Mutating a minibinder against a putative pre-16S rRNA nuclease

The target is a putative pre-16S rRNA nuclease from Actinomycetota.

Target sequence: MRSLGIDLGSKRVGVAMSDSSGTIASPLTVIVRGPNRAQDHKKIQQLIDEYEVDCVVVGMPISMSGKLGTAANSAQDEISEMRNTLTVPIYSYDERLTSKTANDSMIMANMKAQARRRIVDKIAAAVMLQGWLDHADRKKS

Starting binder: NRRRERRRKELRRFLEIFREMLEELEELLEDEDDEDDEEEREEFRKLIRFIPEQMEKIRKLLQ

The predicted pose of the binder on its target:
């Protein structure tokens, strides 16, 4: 079972993917948020089609945010939209190590930090997805 | 055997991706402005430890 891991950030969506047997999660790409969520979800669907993904796993910002009600509600709303659009099942997973840095004005002043954040988003998605794969594997044993 | 060989090829591709990413991340850490956001740098270091861990898992699967 091939899975796609999704880290929903405000400016960027981190994407990771498992191998076909669902054992190893690897960073895949970052989707820069477009004008609306529908366009972002269309790009996710394109990845689902290209890699023959069987399910999507979305990280939930529960344990890292003091804004659990607001951030969790926003993530739940987007997940509901994705369920109406994406062609595969969507699962959610408690997210622990997601970078949630809002960087609105650091473009020219801190290019090193910006490069780190793009890579961190992909790795955070992979860390989340690997955690989900490890739990699913234990339940099947 | 074709399914097994396809999976092994995919895992080797993952190893290559991780190796390239690790090199890129190590170059980003070589910038020596340590007085900037030390907490952010420490979190970054924790996350990049994930890469060697994944590479080791893949190597075991390919044995």
């Amino acid at each position: 079972m091939r899975s796609l891991g999704i880290d929903l950030g405000s400016k960027r969506v981190g994407v990771a993917m498992s191998d076909s047997s669902g054992t190893i999660a690897s960073p895949l790409t970052v989707i820069v948020r477009g004008p609306n969520r529908a366009q972002d979800h269309k790009k996710i669907q394109q990845l689902i089609d290209e890699y023959e993904v069987d399910c999507v796993v979305v990280g939930m910002p529960i344990s890292m945010s003091g804004k659990l009600g607001t951030a969790a509600n926003s993530a739940q709303d987007e997940i509901s939209e994705m369920r109406n659009t994406l062609t595969v099942p969507i699962y959610s997973y408690d997210e622990r190590l997601t970078s949630k840095t809002a960087n609105d004005s650091m473009i020219m002043a801190n290019m090193k930090a910006q490069a780190r954040r793009r890579i961190v988003d992909k790795i955070a998605a992979a860390v989340m997805l690997q955690g989900w794969l490890d739990h699913a594997d234990r339940k099947k044993s | 055997n074709r399914r097994r060989e396809r999976r092994r090829k995919e895992l080797r591709r993952f190893l290559e991706i991780f190796r390239e990413m690790l090199e890129e991340l190590e170059e980003l850490l070589e910038d020596e402005d340590d007085e900037d956001d030390e907490e952010e740098r420490e979190e970054f270091r924790k996350l990049i430890r994930f890469i060697p861990e994944q590479m080791e898992k893949i190597r075991k699967l390919l044995q």

All structures and binding changes here were predicted by a computational model, not measured.

The first candidate was E10Q+K57M. Binder Glu10 formed a salt bridge with target Arg2, and binder Lys57 rested against target Ile24. The pair seemed to diminish predicted affinity, so the starting design remained the baseline. Met57 kept its contact, while Gln10 added a hydrogen bond to target Ser20 but lost the salt bridge, the likelier cost.

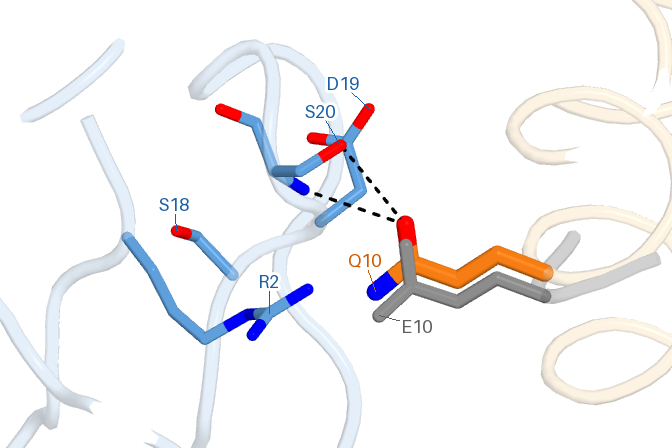
E10Q near target Arg2, Asp19 and Ser20, with the old side chain gray, the new one orange and target residues blue. Dashes in these pictures mark polar contacts in a single prediction; only those that persist from model to model count as bonds in the text.

Next came L25F+F44L+I51K. Binder Leu25 touched target Ile119, Phe44 lay against target Arg116 and Val120, and Ile51 grazed target Ile123. After these mutations, predicted affinity was far lower, and they were dropped. The model could not place the binder confidently. Reshaping two hydrophobic contacts while adding a charge nearby may have spoiled the fit.

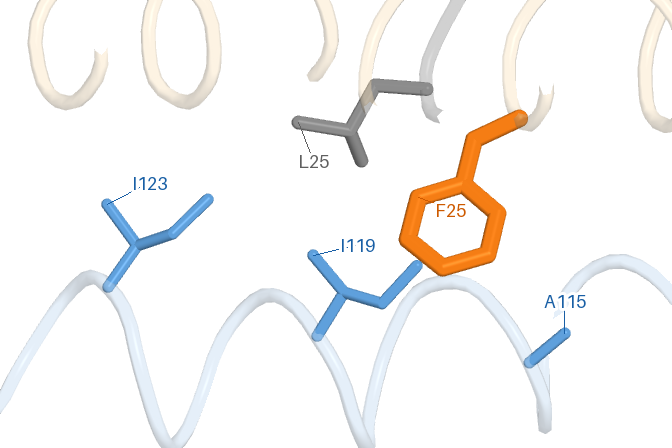
L25F, laid onto the baseline's pose, near target Ala115, Ile119 and Ile123.

In L28F+D33N+L61I, the outgoing binder residues met target Ala115 and Arg116 (Leu28), Lys112 (Asp33, faintly) and Ile24 (Leu61). Where these mutations were made, modelled affinity was roughly preserved, and the baseline stood. Phe28 reached target Ile119 but lost a backbone hydrogen bond to Arg116, perhaps an even trade.

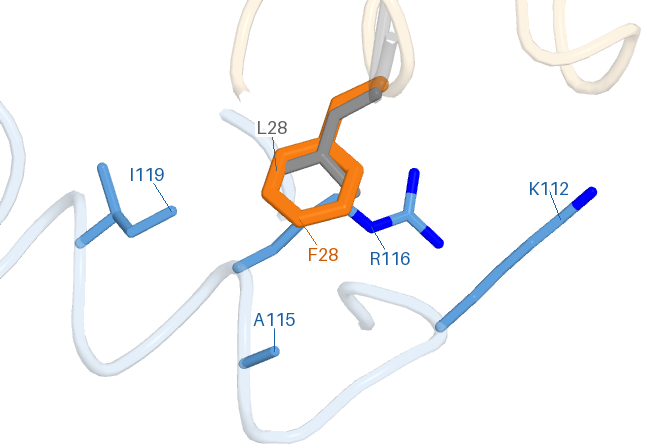
L28F near target Ala115, Arg116 and Ile119.

F18M+K57N replaced binder Phe18, which covered target Ser26 and Pro27, and Lys57, beside target Ile24. Candidate and baseline were predicted to bind about equally, so nothing was adopted. Met18 retained only the serine contact, and Asn57 hardly reached the isoleucine, suggesting some tolerance at both positions.

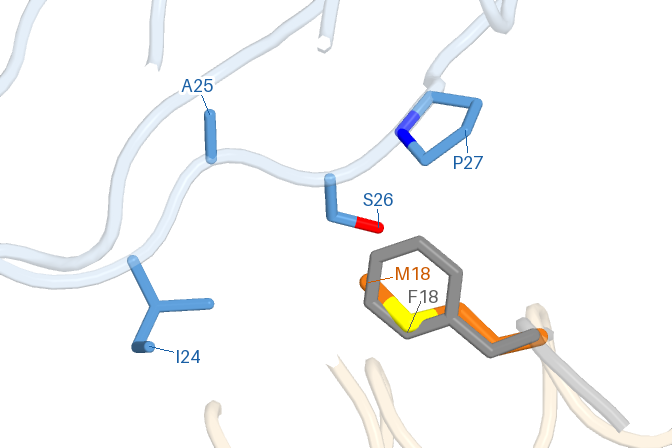
F18M near target Ser26 and Pro27.

L25I+K57R altered the binder residues lying against target Ile119 and Ile24, respectively. Under this pair, predicted binding was better, and it became the baseline. Ile25 kept its partner, while Arg57 also reached target Gln130 and formed a salt bridge with Asp134. Arginine's long reach may have helped, though the mutations were not separated.

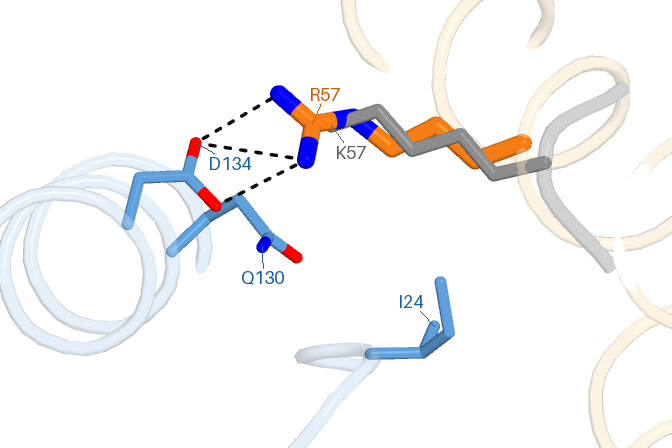
K57R near target Ile24, Gln130 and Asp134.

R7S+R57L exchanged that arginine and binder Arg7, which paired with target Asp19 and hydrogen-bonded to Ser21 and Thr23. The mutations seemed to leave computed affinity about intact and were not kept. Both salt bridges vanished, and the replacements only skimmed the target. The contacts do not explain this, but neither bridge appeared essential.

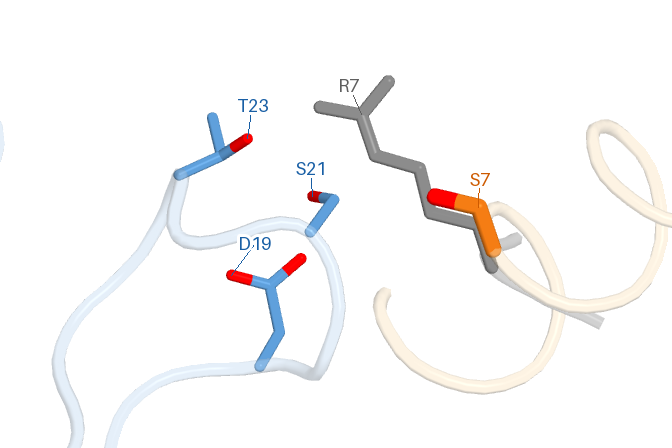
R7S near target Asp19, Ser21 and Thr23.

R7N+E43M changed binder Arg7 along with Glu43, which only brushed target Ser99. After these mutations, predicted affinity was higher, and both were carried forward. Asn7 hydrogen-bonded to target Ser20, Met43 settled against target Ile107, and binder Glu40 engaged target Met111 and Lys112. Replacing a nearly idle charge with a flexible hydrophobic side chain plausibly extended the interface.

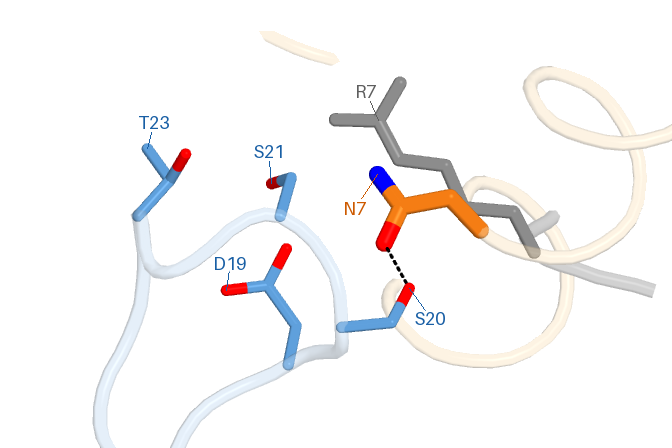
R7N near target Asp19, Ser20, Ser21 and Thr23.

E24I+D36N removed two binder acids: Glu24, against target Ile119, and Asp36, salt-bridged to target Arg116. Where the pair was introduced, modelled affinity slipped, and it was discarded. Ile24 of the binder made only marginal contact, and Asn36 made no lasting one. Losing negative charge near a basic stretch of the target was a likely cause.

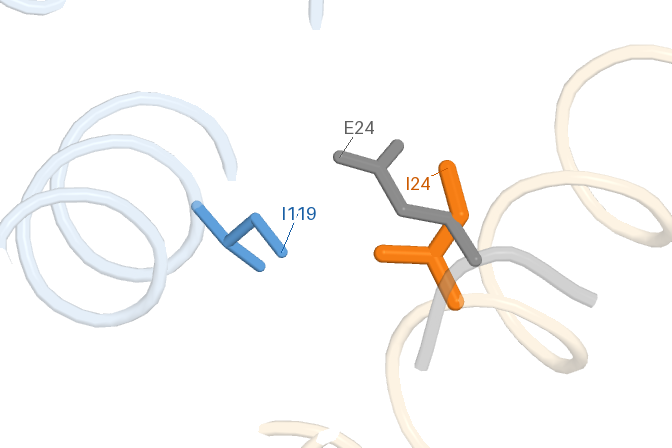
E24I near target Ile119.

I25F+I48L involved binder Ile25, on target Ile119, and Ile48, just within reach of target Ile123. This candidate was predicted to bind more weakly than the baseline, which stayed. Phe25 touched both target isoleucines, but Leu48 lost contact and binder Glu40 shed several interactions. As perhaps with L25F, the bulky ring may have displaced its neighbors.

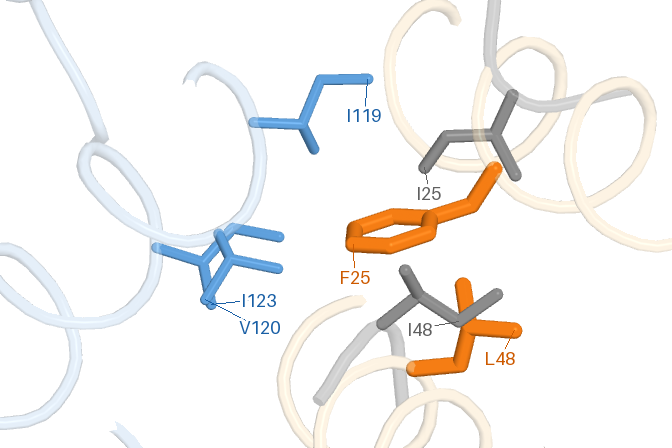
I25F+I48L near target Ile119, Val120 and Ile123.

E24L+Q54R replaced binder Glu24, on target Ile119, and Gln54, which hydrogen-bonded to target Gln130 and the backbone of Ala25. Under these mutations, computed binding was much worse, and they were rejected. Leu24 kept its contact, but Arg54 lay against target Gln130 with neither hydrogen bond, suggesting that glutamine's geometry mattered.

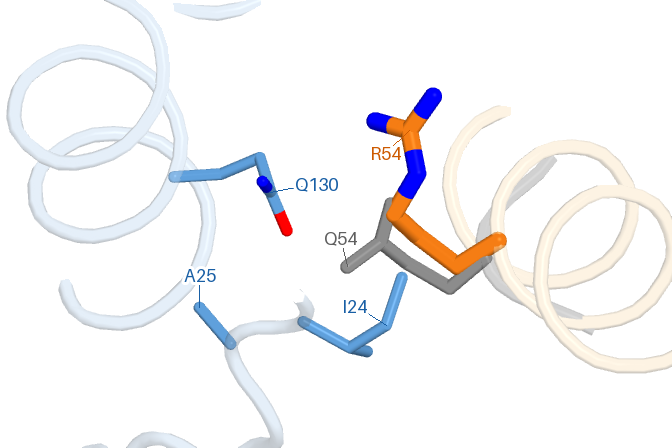
Q54R near target Ile24, Ala25 and Gln130.

R41M+Q54H changed that same glutamine and binder Arg41, which sat close to the like charge of target Arg116. The pair seemed to diminish predicted affinity sharply and was set aside. Met41 removed the repulsion, and His54 still bonded to target Gln130, but not to Ala25. Both replacements of Gln54 lost that backbone bond, a likely cause, although both candidates also loosened binder Glu40.

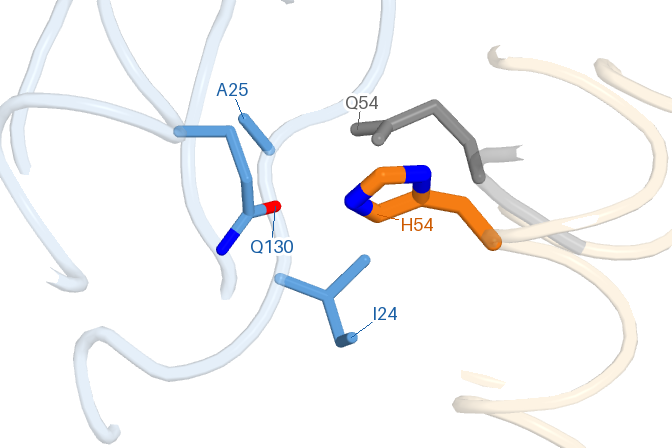
Q54H near target Ile24, Ala25 and Gln130.

F18N+E40G took away binder Phe18, over target Ser26 and Pro27, and Glu40, which touched target Met111, bonded to the backbone of Lys112 and Ala113, and paired with Arg116. After these mutations, predicted affinity was lower, so the baseline held. Asn18 hydrogen-bonded to the serine but left the proline, and Gly40 scarcely made contact. Either loss could have been responsible.

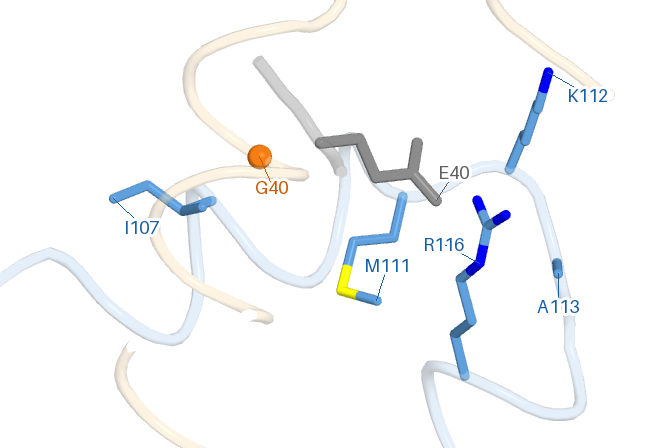
E40G near target Met111, Lys112, Ala113 and Arg116.

L28M+K46E+L47Y changed binder Leu28, on target Ala115 and Arg116; Lys46, salt-bridged to target Asp104; and Leu47, against target Met108, Val120 and Ile123. Where all three were made, modelled affinity climbed, giving a new baseline. Met28 kept its partners and Glu46 gave up the bridge. Tyr47 retained leucine's contacts, reached target Asp104 and hydrogen-bonded to Ser105. A ring with a polar tip probably suited this mixed surface, though it was not tested alone.

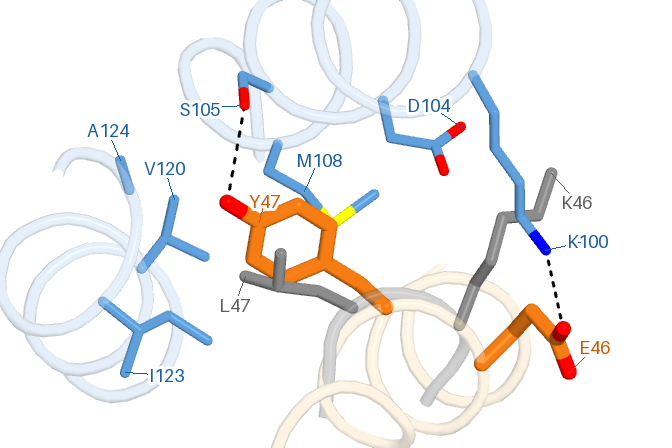
L47Y+K46E near target Lys100, Asp104, Ser105, Met108, Val120 and Ile123.

M21T+E39P replaced binder Met21, which spanned target Pro27 and Ile123, and Glu39, which had no regular partner. The candidate was expected to bind more weakly than the baseline and went no further. Neither new residue held on to the target, and threonine was probably too short to cross the gap.

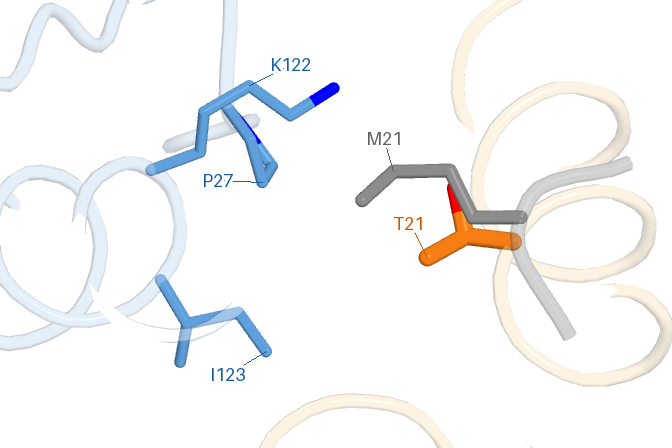
M21T near target Pro27 and Ile123.

E39P+E40G combined that proline with removal of binder Glu40, which held target Met111 through Ala113 and Arg116. Under this pair, predicted binding was essentially unaffected, and the baseline was retained. Gly40 hardly touched the target, but binder Asp37 paired with target Arg116, perhaps compensating. This pointed to M21T and F18N as the likelier culprits earlier.

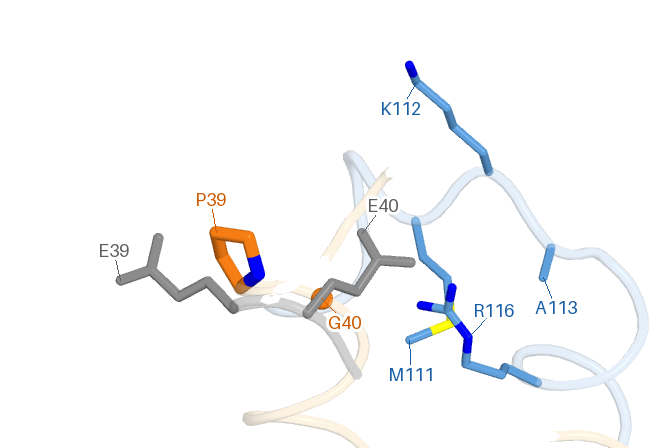
E40G+E39P near target Met111, Lys112, Ala113 and Arg116.

K9A+E39P+E40G repeated those mutations and also replaced binder Lys9, which had no stable target contact. The trio seemed to leave computed affinity about intact and was not adopted. Binder Asp37 again paired with target Arg116, while Ala9 stayed clear of the interface, which probably explained its lack of effect.

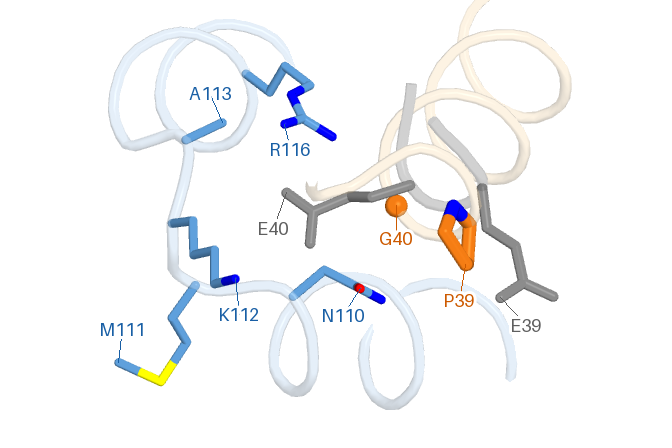
E40G+E39P near target Asn110, Met111, Lys112 and Arg116.

E16G+F18N changed binder Glu16, which lacked a target partner, and Phe18, on target Ser26 and Pro27. After these mutations, predicted affinity was lower, and they were dropped. Asn18 again bonded only to the serine. Since methionine had been tolerated, the position probably needed hydrophobic bulk, although Gly16 could also have weakened the helix.

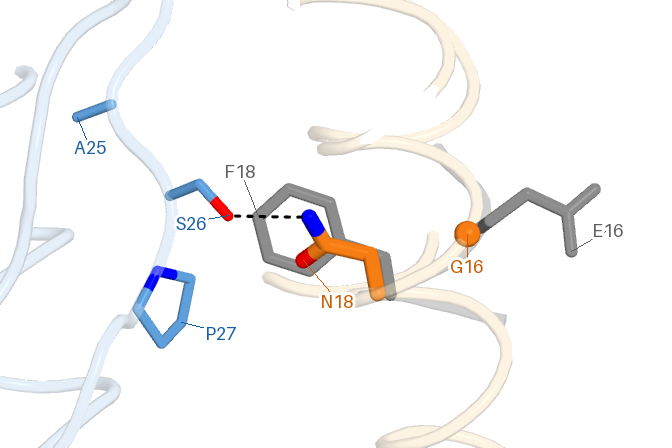
F18N+E16G near target Ala25, Ser26 and Pro27.

E24V+E40D altered binder Glu24, by then salt-bridged to target Lys122, and Glu40, with its hold on target Met111 through Ala113 and Arg116. Where both were made, modelled affinity slipped, leaving the baseline in place. Val24 only grazed target Ile119, and the shorter Asp40 met target Met106 instead of its former partners. Because Glu40 had seemed dispensable, the lost bridge to the lysine was the stronger suspect.

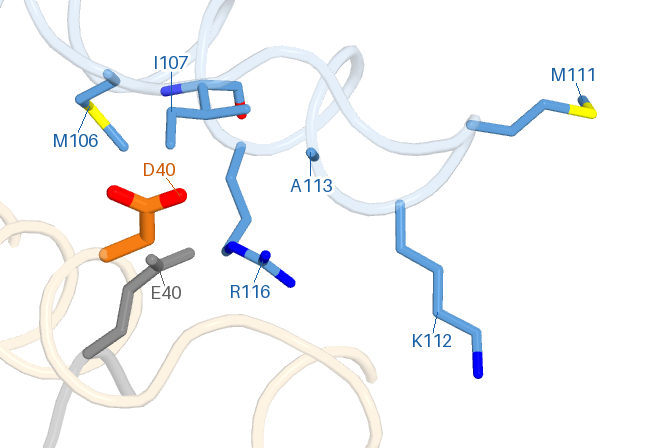
E40D near target Met106, Met111, Lys112, Ala113 and Arg116.

The best design carried R7N+L25I+L28M+E43M+K46E+L47Y+K57R. It had a confidently modelled interface and was predicted to bind far better than the starting binder.

Final binder: NRRRERNRKELRRFLEIFREMLEEIEEMLEDEDDEDDEEEREMFREYIRFIPEQMERIRKLLQ

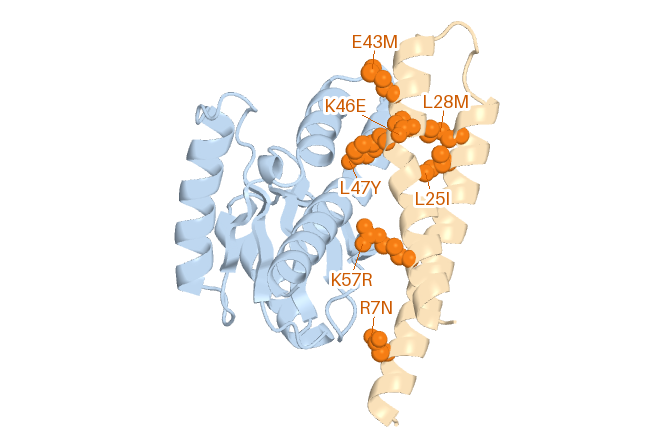
The final complex, with the target pale blue, the binder pale orange and side chains that differ from the start as orange spheres.

For this target, the predictions favor broad hydrophobic coverage with a few well-placed polar groups. Binder Leu11, Phe14, Phe18 and Met21 covered the target surface from Ser18 to Pro27, while Ile25, Met43, Phe44, Tyr47 and Phe50 lined the target's helical stretches from Asp104 to Gln130. They favor large hydrophobic side chains at binder positions 18 and 21, an aliphatic one at 25, methionine at 43 and tyrosine at 47, though most of this evidence came from combined mutations.

Among the binder's polar residues, the predictions most strongly favor Gln54, whose amide linked the target's Ala25 backbone and Gln130. They also favor glutamates at binder positions 10 and 24, facing target Arg2 and Lys122, and an acid within reach of target Arg116. Binder positions 7, 28, 40 and 57 appeared more forgiving. The changes to avoid are replacing Gln54, putting small polar residues at 18 or 21, crowding 25 with phenylalanine, and making 24 hydrophobic.